A tryptophan in a loop near the start of the target chain marks one edge of this binding site, offering a broad aromatic face. The target is a glycosyltransferase family 1 protein from Hyphomicrobiales, possibly a single domain of it, and the binder is a 66-residue miniprotein. All structures and binding outcomes here are computed rather than measured.

Target sequence: MAGASELNWPGRGRFCRLNIAVGLDAYAGNDDRDIDILFFGGFSRHHQRRREILDTVARLGGRFRVVFHLDNSRYTRLAETPLGWFGPLAAVRRPTSIRRVAKPPVFGREMYAQLSRAKIVINAAIDMAGGDRGNMRCFEAMGAGALLLTDAGNYPPGMVDGRTMSVYADAKVAVGLIEQSLSDGSWRNIAAESHSMIRSEYSKETQMAKFLAFV

Starting binder: SHEEMVEMLKFMAKIAEEKGFGLYINIPETSVPLEDVEKLAEDSPHVIVNVVGAENGKRFVKFMKQ

Predicted complex (target, then binder):
């Protein structure tokens, strides 16, 4: 779990936190975004809220191009073969809606290539993070020119519901925001605002200026 | 460029050590050579560089010197 570094600090002196989101412009200019809804992350049974959101969004796979790059444990892989119809493996089996849109995890340049093909990137934090939202996934989605659709929380400066991202309170709202923004094309406006904000507020130059003001 | 990023990180790490404050930097894996960041983290106990790349999930954490 990233983002907890302040709790590990020995409690002496001041502490400066920077977020540098450089090098994403190459991924933001793609006019051919063939993925409607994209997710990267885990699909754990211990994260009830994330499961509800992702299952509901996955059901849109019949109407929209939905791609979830999910961690795929050894047990999950076995449960999703014919052996998975037997006993305890049935409980590990992911819902059919999830399995239809699930793909293996991707990293690095491949992950950024996927981001560049996406209109909407959905984020769903786990409850253990509390209200804090500072993970790089938010910066990556905006930097690559996609609309970030995410749950409520405390977001870094510049991440504002209705302007640079879309915030959902539950799965029903998330689906409504997806349907509306894809239907009227409004995802483009929010994505463009967020990309512009990332370029200006989270460039290495702006973050260096923040550092120097902190010194 | 990767070289410019590494030099910037070195500059910030030096100042953080000289001034005695902690520094935590989130940076995408695609923006830096991972090996150079690992070396910087070993040499700069006051700086935490969190390199985010899904494949290796590595995180470089140093506690501030007491």
């Amino acid at each position: 779990m990233a983002g907890a570094s302040e709790l590990n600090w020995p409690g002496r002196g001041r502490f400066c936190r920077l977020n540098i989101a450089v090098g994403l412009d190459a991924y933001a200019g793609n006019d051919d975004r063939d993925i409607d809804i994209l997710f990267f992350g885990g699909f754990s049974r211990h994260h009830q809220r994330r499961r509800e959101i992702l299952d509901t969004v996955a059901r849109l796979g019949g109407r929209f191009r939905v791609v979830f790059h999910l961690d795929n444990s050894r047990y999950t892989r076995l449960a999703e073969t014919p052996l998975g119809w037997f006993g305890p493996l049935a409980a590990v089996r992911r819902p059919t809606s999830i399995r239809r849109v699930a793909k293996p995890p991707v990293f690095g340049r491949e992950m950024y290539a996927q981001l560049s093909r996406a209109k909407i990137v959905i984020n769903a934090a786990i409850d253990m993070a509390g209200g804090d939202r500072g993970n790089m996934r938010c910066f990556e989605a905006m930097g690559a020119g996609a609309l970030l659709l995410t749950d409520a929380g405390n977001y870094p400066p510049g991440m504002v519901d209705g302007r640079t991202m879309s915030v959902y309170a539950d799965a029903k709202v998330a689906v409504g925001l997806i349907e509306q923004s894809l239907s009227d094309g409004s995802w483009r406006n929010i994505a463009a605002e967020s990309h512009s904000m990332i370029r200006s507020e989270y460039s290495k130059e702006t973050q260096m200026a923040k550092f120097l003001a902190f010194v | 460029s990767h070289e410019e990023m590494v030099e910037m990180l070195k500059f910030m790490a030096k100042i953080a050590e000289e001034k005695g404050f902690g520094l935590y930097i989130n940076i995408p894996e695609t923006s830096v050579p991972l090996e150079d960041v690992e070396k910087l983290a070993e040499d700069s106990p006051h700086v935490i560089v969190n390199v985010v790349g899904a494949e290796n999930g590595k995180r470089f954490v140093k506690f501030m010197k007491q």

The binder's first strand pairs with the target strand around Cys16 and Leu18, while its first helix lies against target Lys204, Met208 and Phe211. Each trial mutates the binder and is compared with the baseline, the best design so far.

Trial 1 is I48V, in the second strand, where the isoleucine rests on target Trp9. Its predicted binding is indistinguishable from the baseline's, so isoleucine stays. The shorter valine leaves Trp9 and only grazes target Leu7, which suggests that the original contact contributes little.

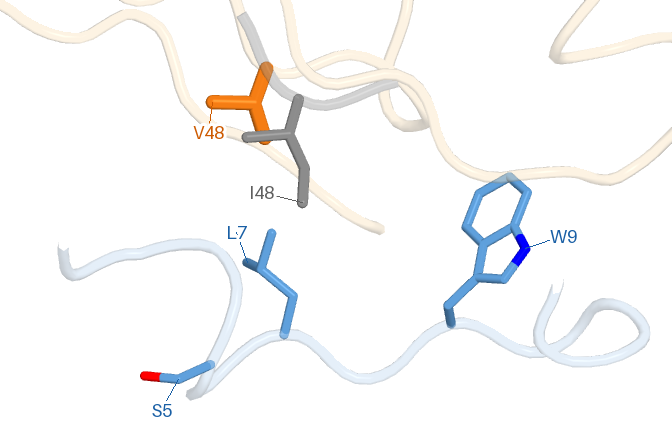
I48V near target Leu7 and Trp9, with the old side chain gray, the new one orange and target residues blue. The close-ups each come from a single predicted structure, whose polar contacts are dashed; the text goes by what most predictions agree on, which may be fewer bonds.

Trial 2 is P28Y, in the first strand, where proline touches target Ala21. The variant is predicted to bind better and becomes the baseline. Tyrosine packs against target Asn19, Ala21, Leu24, Met136, Phe139 and Glu140, hydrogen-bonds to Asn19, and pairs its backbone with target Ile20. The gain plausibly has two sources: the ring fills a largely nonpolar pocket, and the backbone acquires the amide hydrogen that proline lacks.

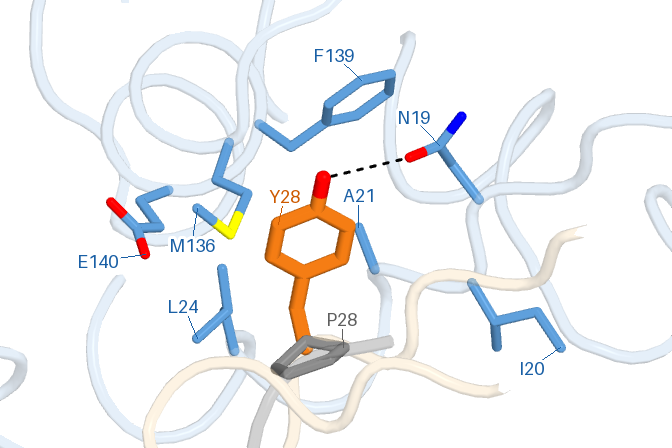
P28Y among target Asn19, Ile20, Met136 and Phe139.

Trial 3 is L23I/Y28F/N50G/Q66K. In the first strand, Leu23 contacts target Cys16, Leu18 and Phe211, and Tyr28 fills its pocket; second-strand Asn50 brushes target Met136, and terminal Gln66 has no steady partner. The modelled complex is less stable, and the set is dropped. Ile23 retains only Phe211, Phe28 stays in the pocket but loses Asn19, and Gly50 and Lys66 make no lasting contact. The missing hydroxyl may matter, but so may the thinner packing or a flexible glycine within a strand.

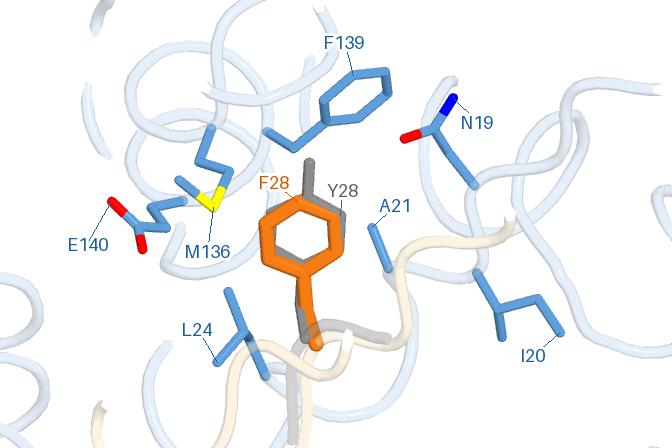
Y28F with target Asn19, Met136 and Phe139.

Trial 4 is V6I/Y24E/H46R/M64P. First-strand Tyr24 lies on target Arg17, and loop residue His46 hydrogen-bonds to target Arg12; helical Val6 and loop residue Met64 have no steady contacts on this baseline. Predicted binding is tighter, and all four mutations are carried forward. Glu24 keeps the backbone pairing, touches target Phe15 and forms a salt bridge with Arg17, while Arg46 forms one with target Glu6. Ile6 and Pro64 remain off the interface. Matching charges is a likely explanation, but the pose also shifts, so no single mutation earns the credit.

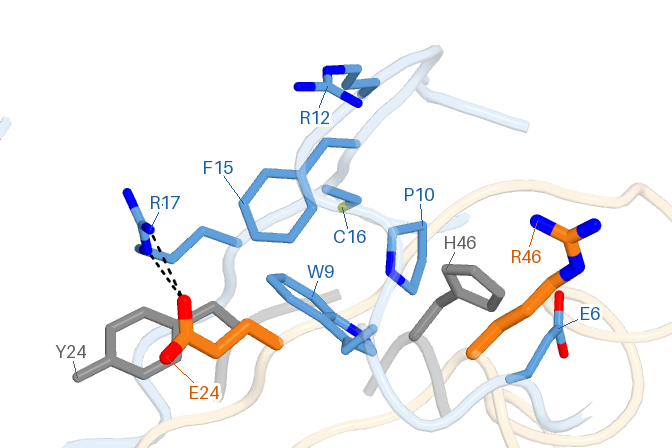
Y24E/H46R with target Glu6, Arg12, Phe15 and Arg17.

Trial 5 is G53E, at a loop glycine that lightly touches target Gly108 and Tyr112. The variant is expected to bind about as well, and glycine stays. The glutamate only skims Gly108, so its charge apparently finds no useful partner.

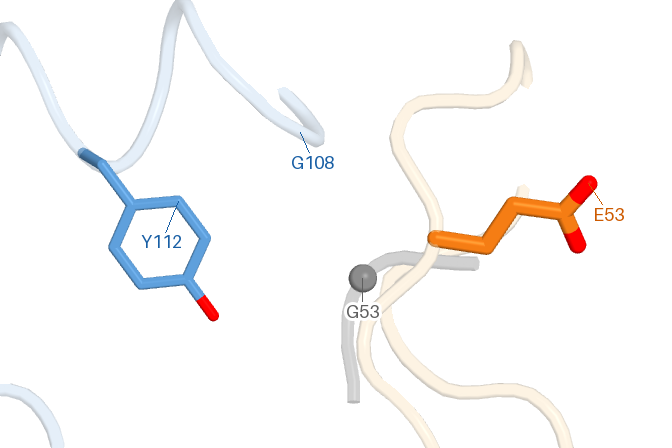
G53E beside target Gly108 and Tyr112.

Trial 6 is E4K/Y28L/P45I/I48V. Helical Glu4 forms a salt bridge with target Lys204, and Tyr28 occupies its pocket, now hydrogen-bonding to the backbone of target Glu140. Loop residue Pro45 grazes target Glu6, and Ile48 rests on target Trp9. The predicted complex is far less stable, and the baseline stands. Lys4 and Ile45 have no steady partners, Val48 just reaches target Ser5, and Leu28 keeps some pocket contacts but loses target Leu24 and Met136. Since I48V alone was neutral earlier, suspicion falls mainly on the broken salt bridge and the missing ring.

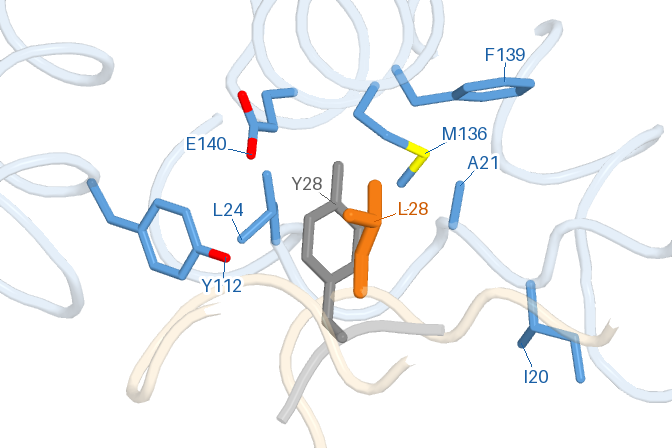
Y28L among target Ala21, Leu24, Met136 and Phe139.

Trial 7 is N26S. This first-strand asparagine hydrogen-bonds to target Asn19 and pairs its backbone with target Leu18 and Ile20. The prediction shows no real difference, so asparagine remains. Serine gives up Asn19 but preserves the pairing, suggesting that the backbone does the important work here.

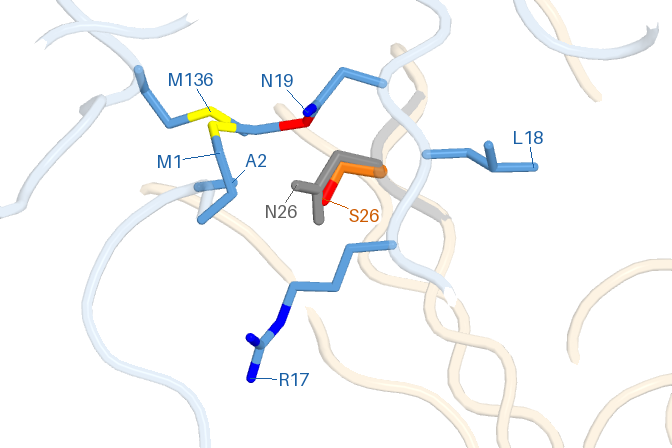
N26S alongside target Leu18 and Asn19.

Trial 8 is N56A, at a loop residue that leans on target Phe107. The variant is predicted to bind about equally well and is not kept. Alanine scarcely reaches the ring, so this contact seems dispensable.

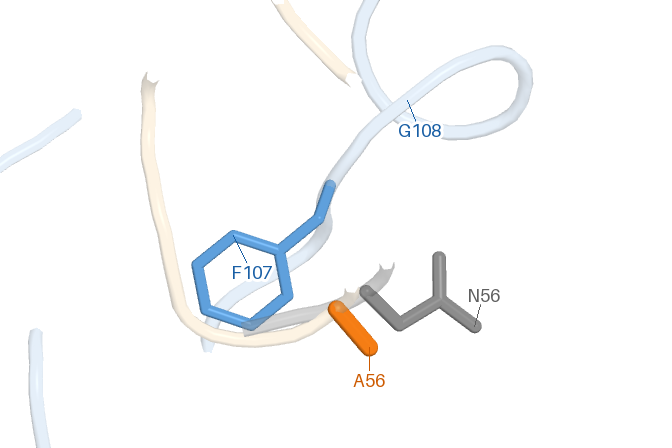
N56A near target Phe107 and Gly108.

Trial 9 is F11N/E24L/Y28R/G53S. Helical Phe11 packs against target Met208, Glu24 pairs with target Arg17, Tyr28 sits in its pocket, and Gly53 brushes target Gly108 and Tyr112. The computed complex is much less stable, and the set is discarded. Asn11 loses Met208, Leu24 touches Arg17 without a salt bridge, Arg28 makes only glancing contacts, and Ser53 grazes Gly108. A charged arginine probably suits the pocket poorly, though the other losses could matter as much.

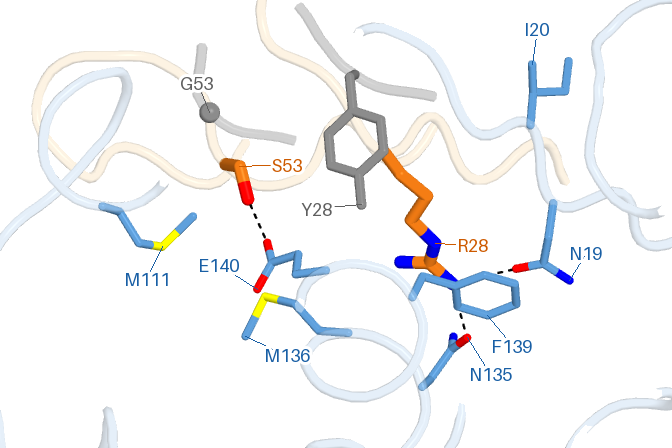
Y28R/G53S with target Asn19, Met136, Phe139 and Glu140.

Trial 10 is R59M, in a loop where the arginine sits close to the like charge of target Arg137. Predicted binding is looser, so arginine stays. Methionine removes that pairing of like charges and packs against target Met136, but the binder's Met5 and Ile27 both lose target Ile20. The local contacts do not explain the result, and removing the charge is evidently not enough.

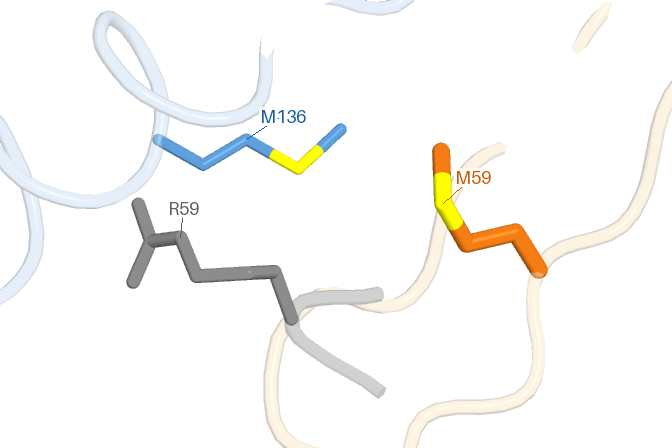
R59M near target Met136, with the old binder laid onto the new pose.

Trial 11 is I15S/K19L/E24N/R46Y. In the first helix, Ile15 touches target Phe211 and Val215, and Lys19 also touches Val215. Glu24 and Arg46 form salt bridges with target Arg17 and Glu6, respectively. The variant is predicted to bind worse and is dropped. Ser15 keeps only Phe211, Leu19 still meets Val215, Asn24 touches target Leu7 and Phe15, and Tyr46 hydrogen-bonds to target Arg12. Both salt bridges are gone and the helix has less nonpolar surface, either of which could account for the decline.

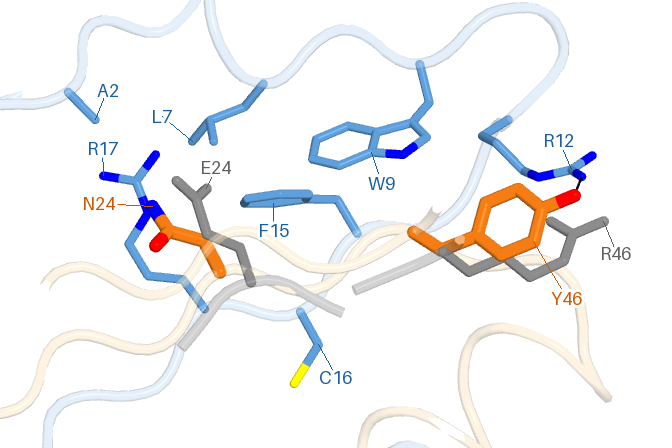
E24N/R46Y with target Leu7, Arg12, Phe15 and Arg17.

Trial 12 is R59K, again replacing the arginine beside target Arg137. The modelled complex is equally stable, and the baseline is unchanged. Lysine presents the same positive charge to Arg137, so the electrostatics presumably change little.

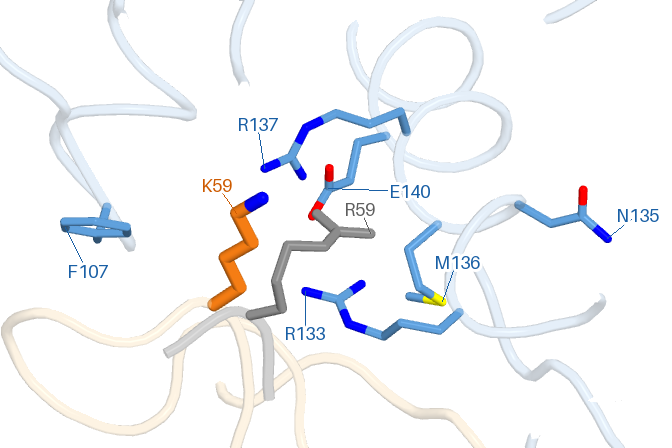
R59K near target Phe107 and Arg137.

Trial 13 is R59E, at the same arginine facing target Arg137. Predicted binding is tighter, and this becomes the baseline. Glutamate forms a salt bridge with Arg137 and packs against target Phe107. Taken with methionine and lysine, this suggests that the benefit comes from supplying an opposite charge. As a lone mutation, it also gives cleaner evidence than trial 4.

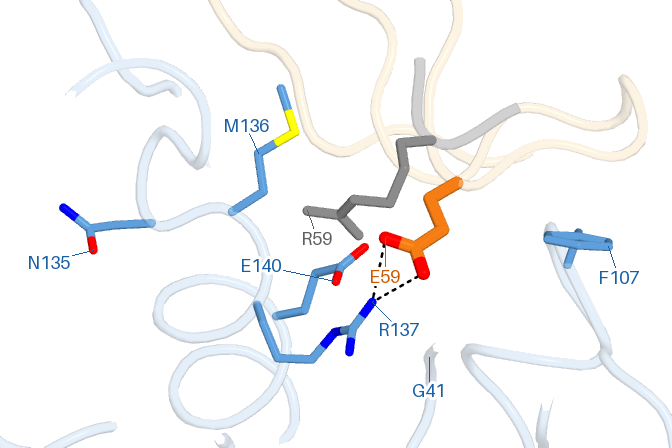
R59E with target Phe107, Met136 and Arg137.

Trial 14 is A54S, at a loop alanine just within reach of target Gly108. The variant is expected to bind about as well, and alanine stays. Serine has no steady contact. The binder's neighboring Glu55 loses its salt bridge with target Arg109 at no apparent cost, so that bridge may not be essential.

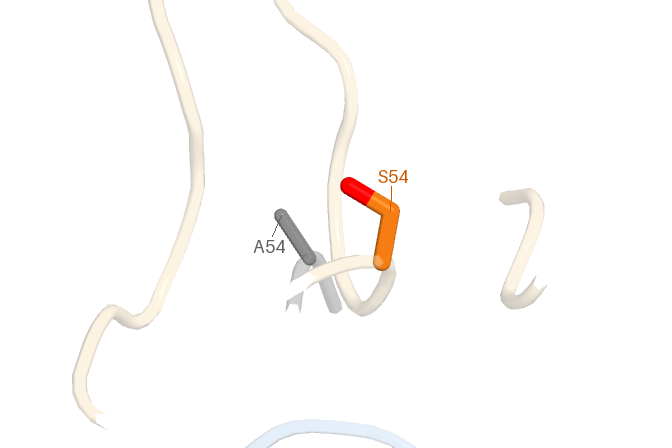
A54S, with no target residue close enough to be drawn.

Trial 15 is E4V/T30S/P45R/E55D. Glu4 pairs with target Lys204. In the loops, Thr30 packs against target Gly108, Arg109 and Tyr112, Glu55 contacts Gly108 and bonds to both the backbone and side chain of Arg109, and Pro45 has no steady partner. The predicted complex is far less stable, and the set is rejected. Val4, Arg45 and Asp55 make no lasting contacts, and Ser30 only grazes Arg109. The shortened loop side chains probably fall short of the target while the helix loses its salt bridge, though these effects cannot be separated.

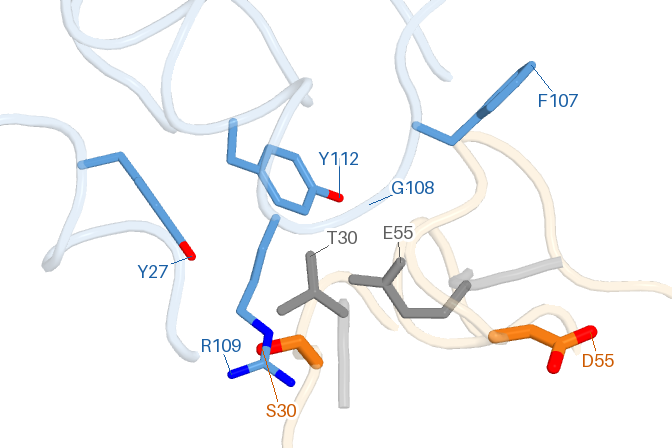
T30S/E55D near target Gly108, Arg109 and Tyr112.

Trial 16 is M5K/E24K/N26I/Q66K. Helical Met5 packs against target Lys204, Glu24 pairs with target Arg17, Asn26 hydrogen-bonds to target Asn19, and Gln66 has no steady contact. Predicted binding is looser, so the baseline holds. Neither Lys5 nor Lys66 engages the target, and Ile26 keeps only the backbone pairing. Lys24 finds a salt bridge with target Asp132 but sits close to Arg17. That repulsion and the loss of Met5's packing are both plausible causes.

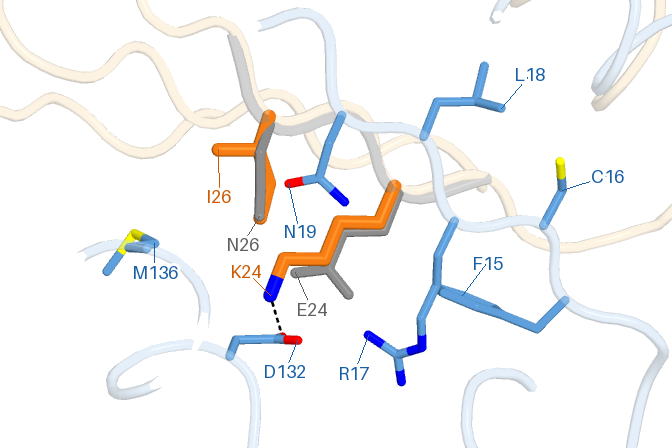
E24K/N26I with target Arg17, Asn19 and Asp132.

The best design overall comes from trial 13 and carries V6I/Y24E/P28Y/H46R/R59E/M64P. It is predicted to bind far better than the starting design, with a confidently modelled interface.

Final binder: SHEEMIEMLKFMAKIAEEKGFGLEINIYETSVPLEDVEKLAEDSPRVIVNVVGAENGKEFVKFPKQ

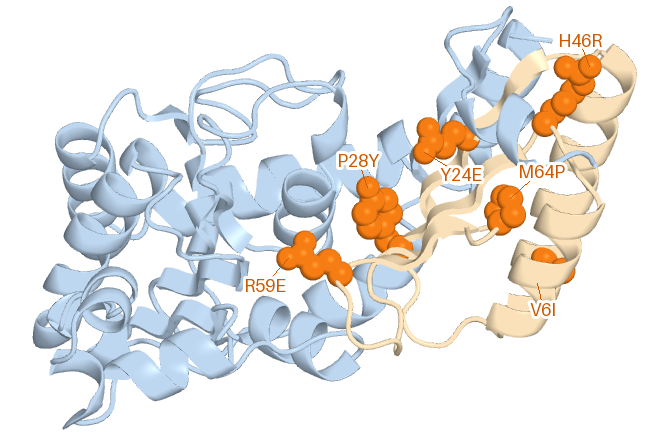
The whole final complex, with the target pale blue, the binder pale orange and side chains that differ from the start as orange spheres.

For this target, the predictions favor a binder strand paired backbone to backbone along target residues 14 to 20, with tyrosine at binder position 28 filling the pocket by target Met136 and Phe139. They also favor glutamate at position 59, opposite target Arg137. These two choices are the best supported, since each improves predicted binding on its own.

Evidence from grouped mutations is less certain, but points to glutamates at binder positions 24 and 4, facing target Arg17 and Lys204. It also supports keeping nonpolar Met5, Phe11, Ile15 and Leu23 against the target surface from Lys204 to Val215, and keeping the reach of the binder's Thr30 and Glu55 toward target Arg109. The case for binder Arg46 is weaker, because in the final model it rests on target Trp9 and has no salt bridge.

Binder positions 26, 48, 53, 54 and 56 tolerate the single substitutions tried. The predictions disfavor methionine at position 59, and every combination that replaces Tyr28, Glu24 or Glu4 fares worse. Above all, they argue against leaving that pocket poorly filled or the target's basic residues without acidic partners.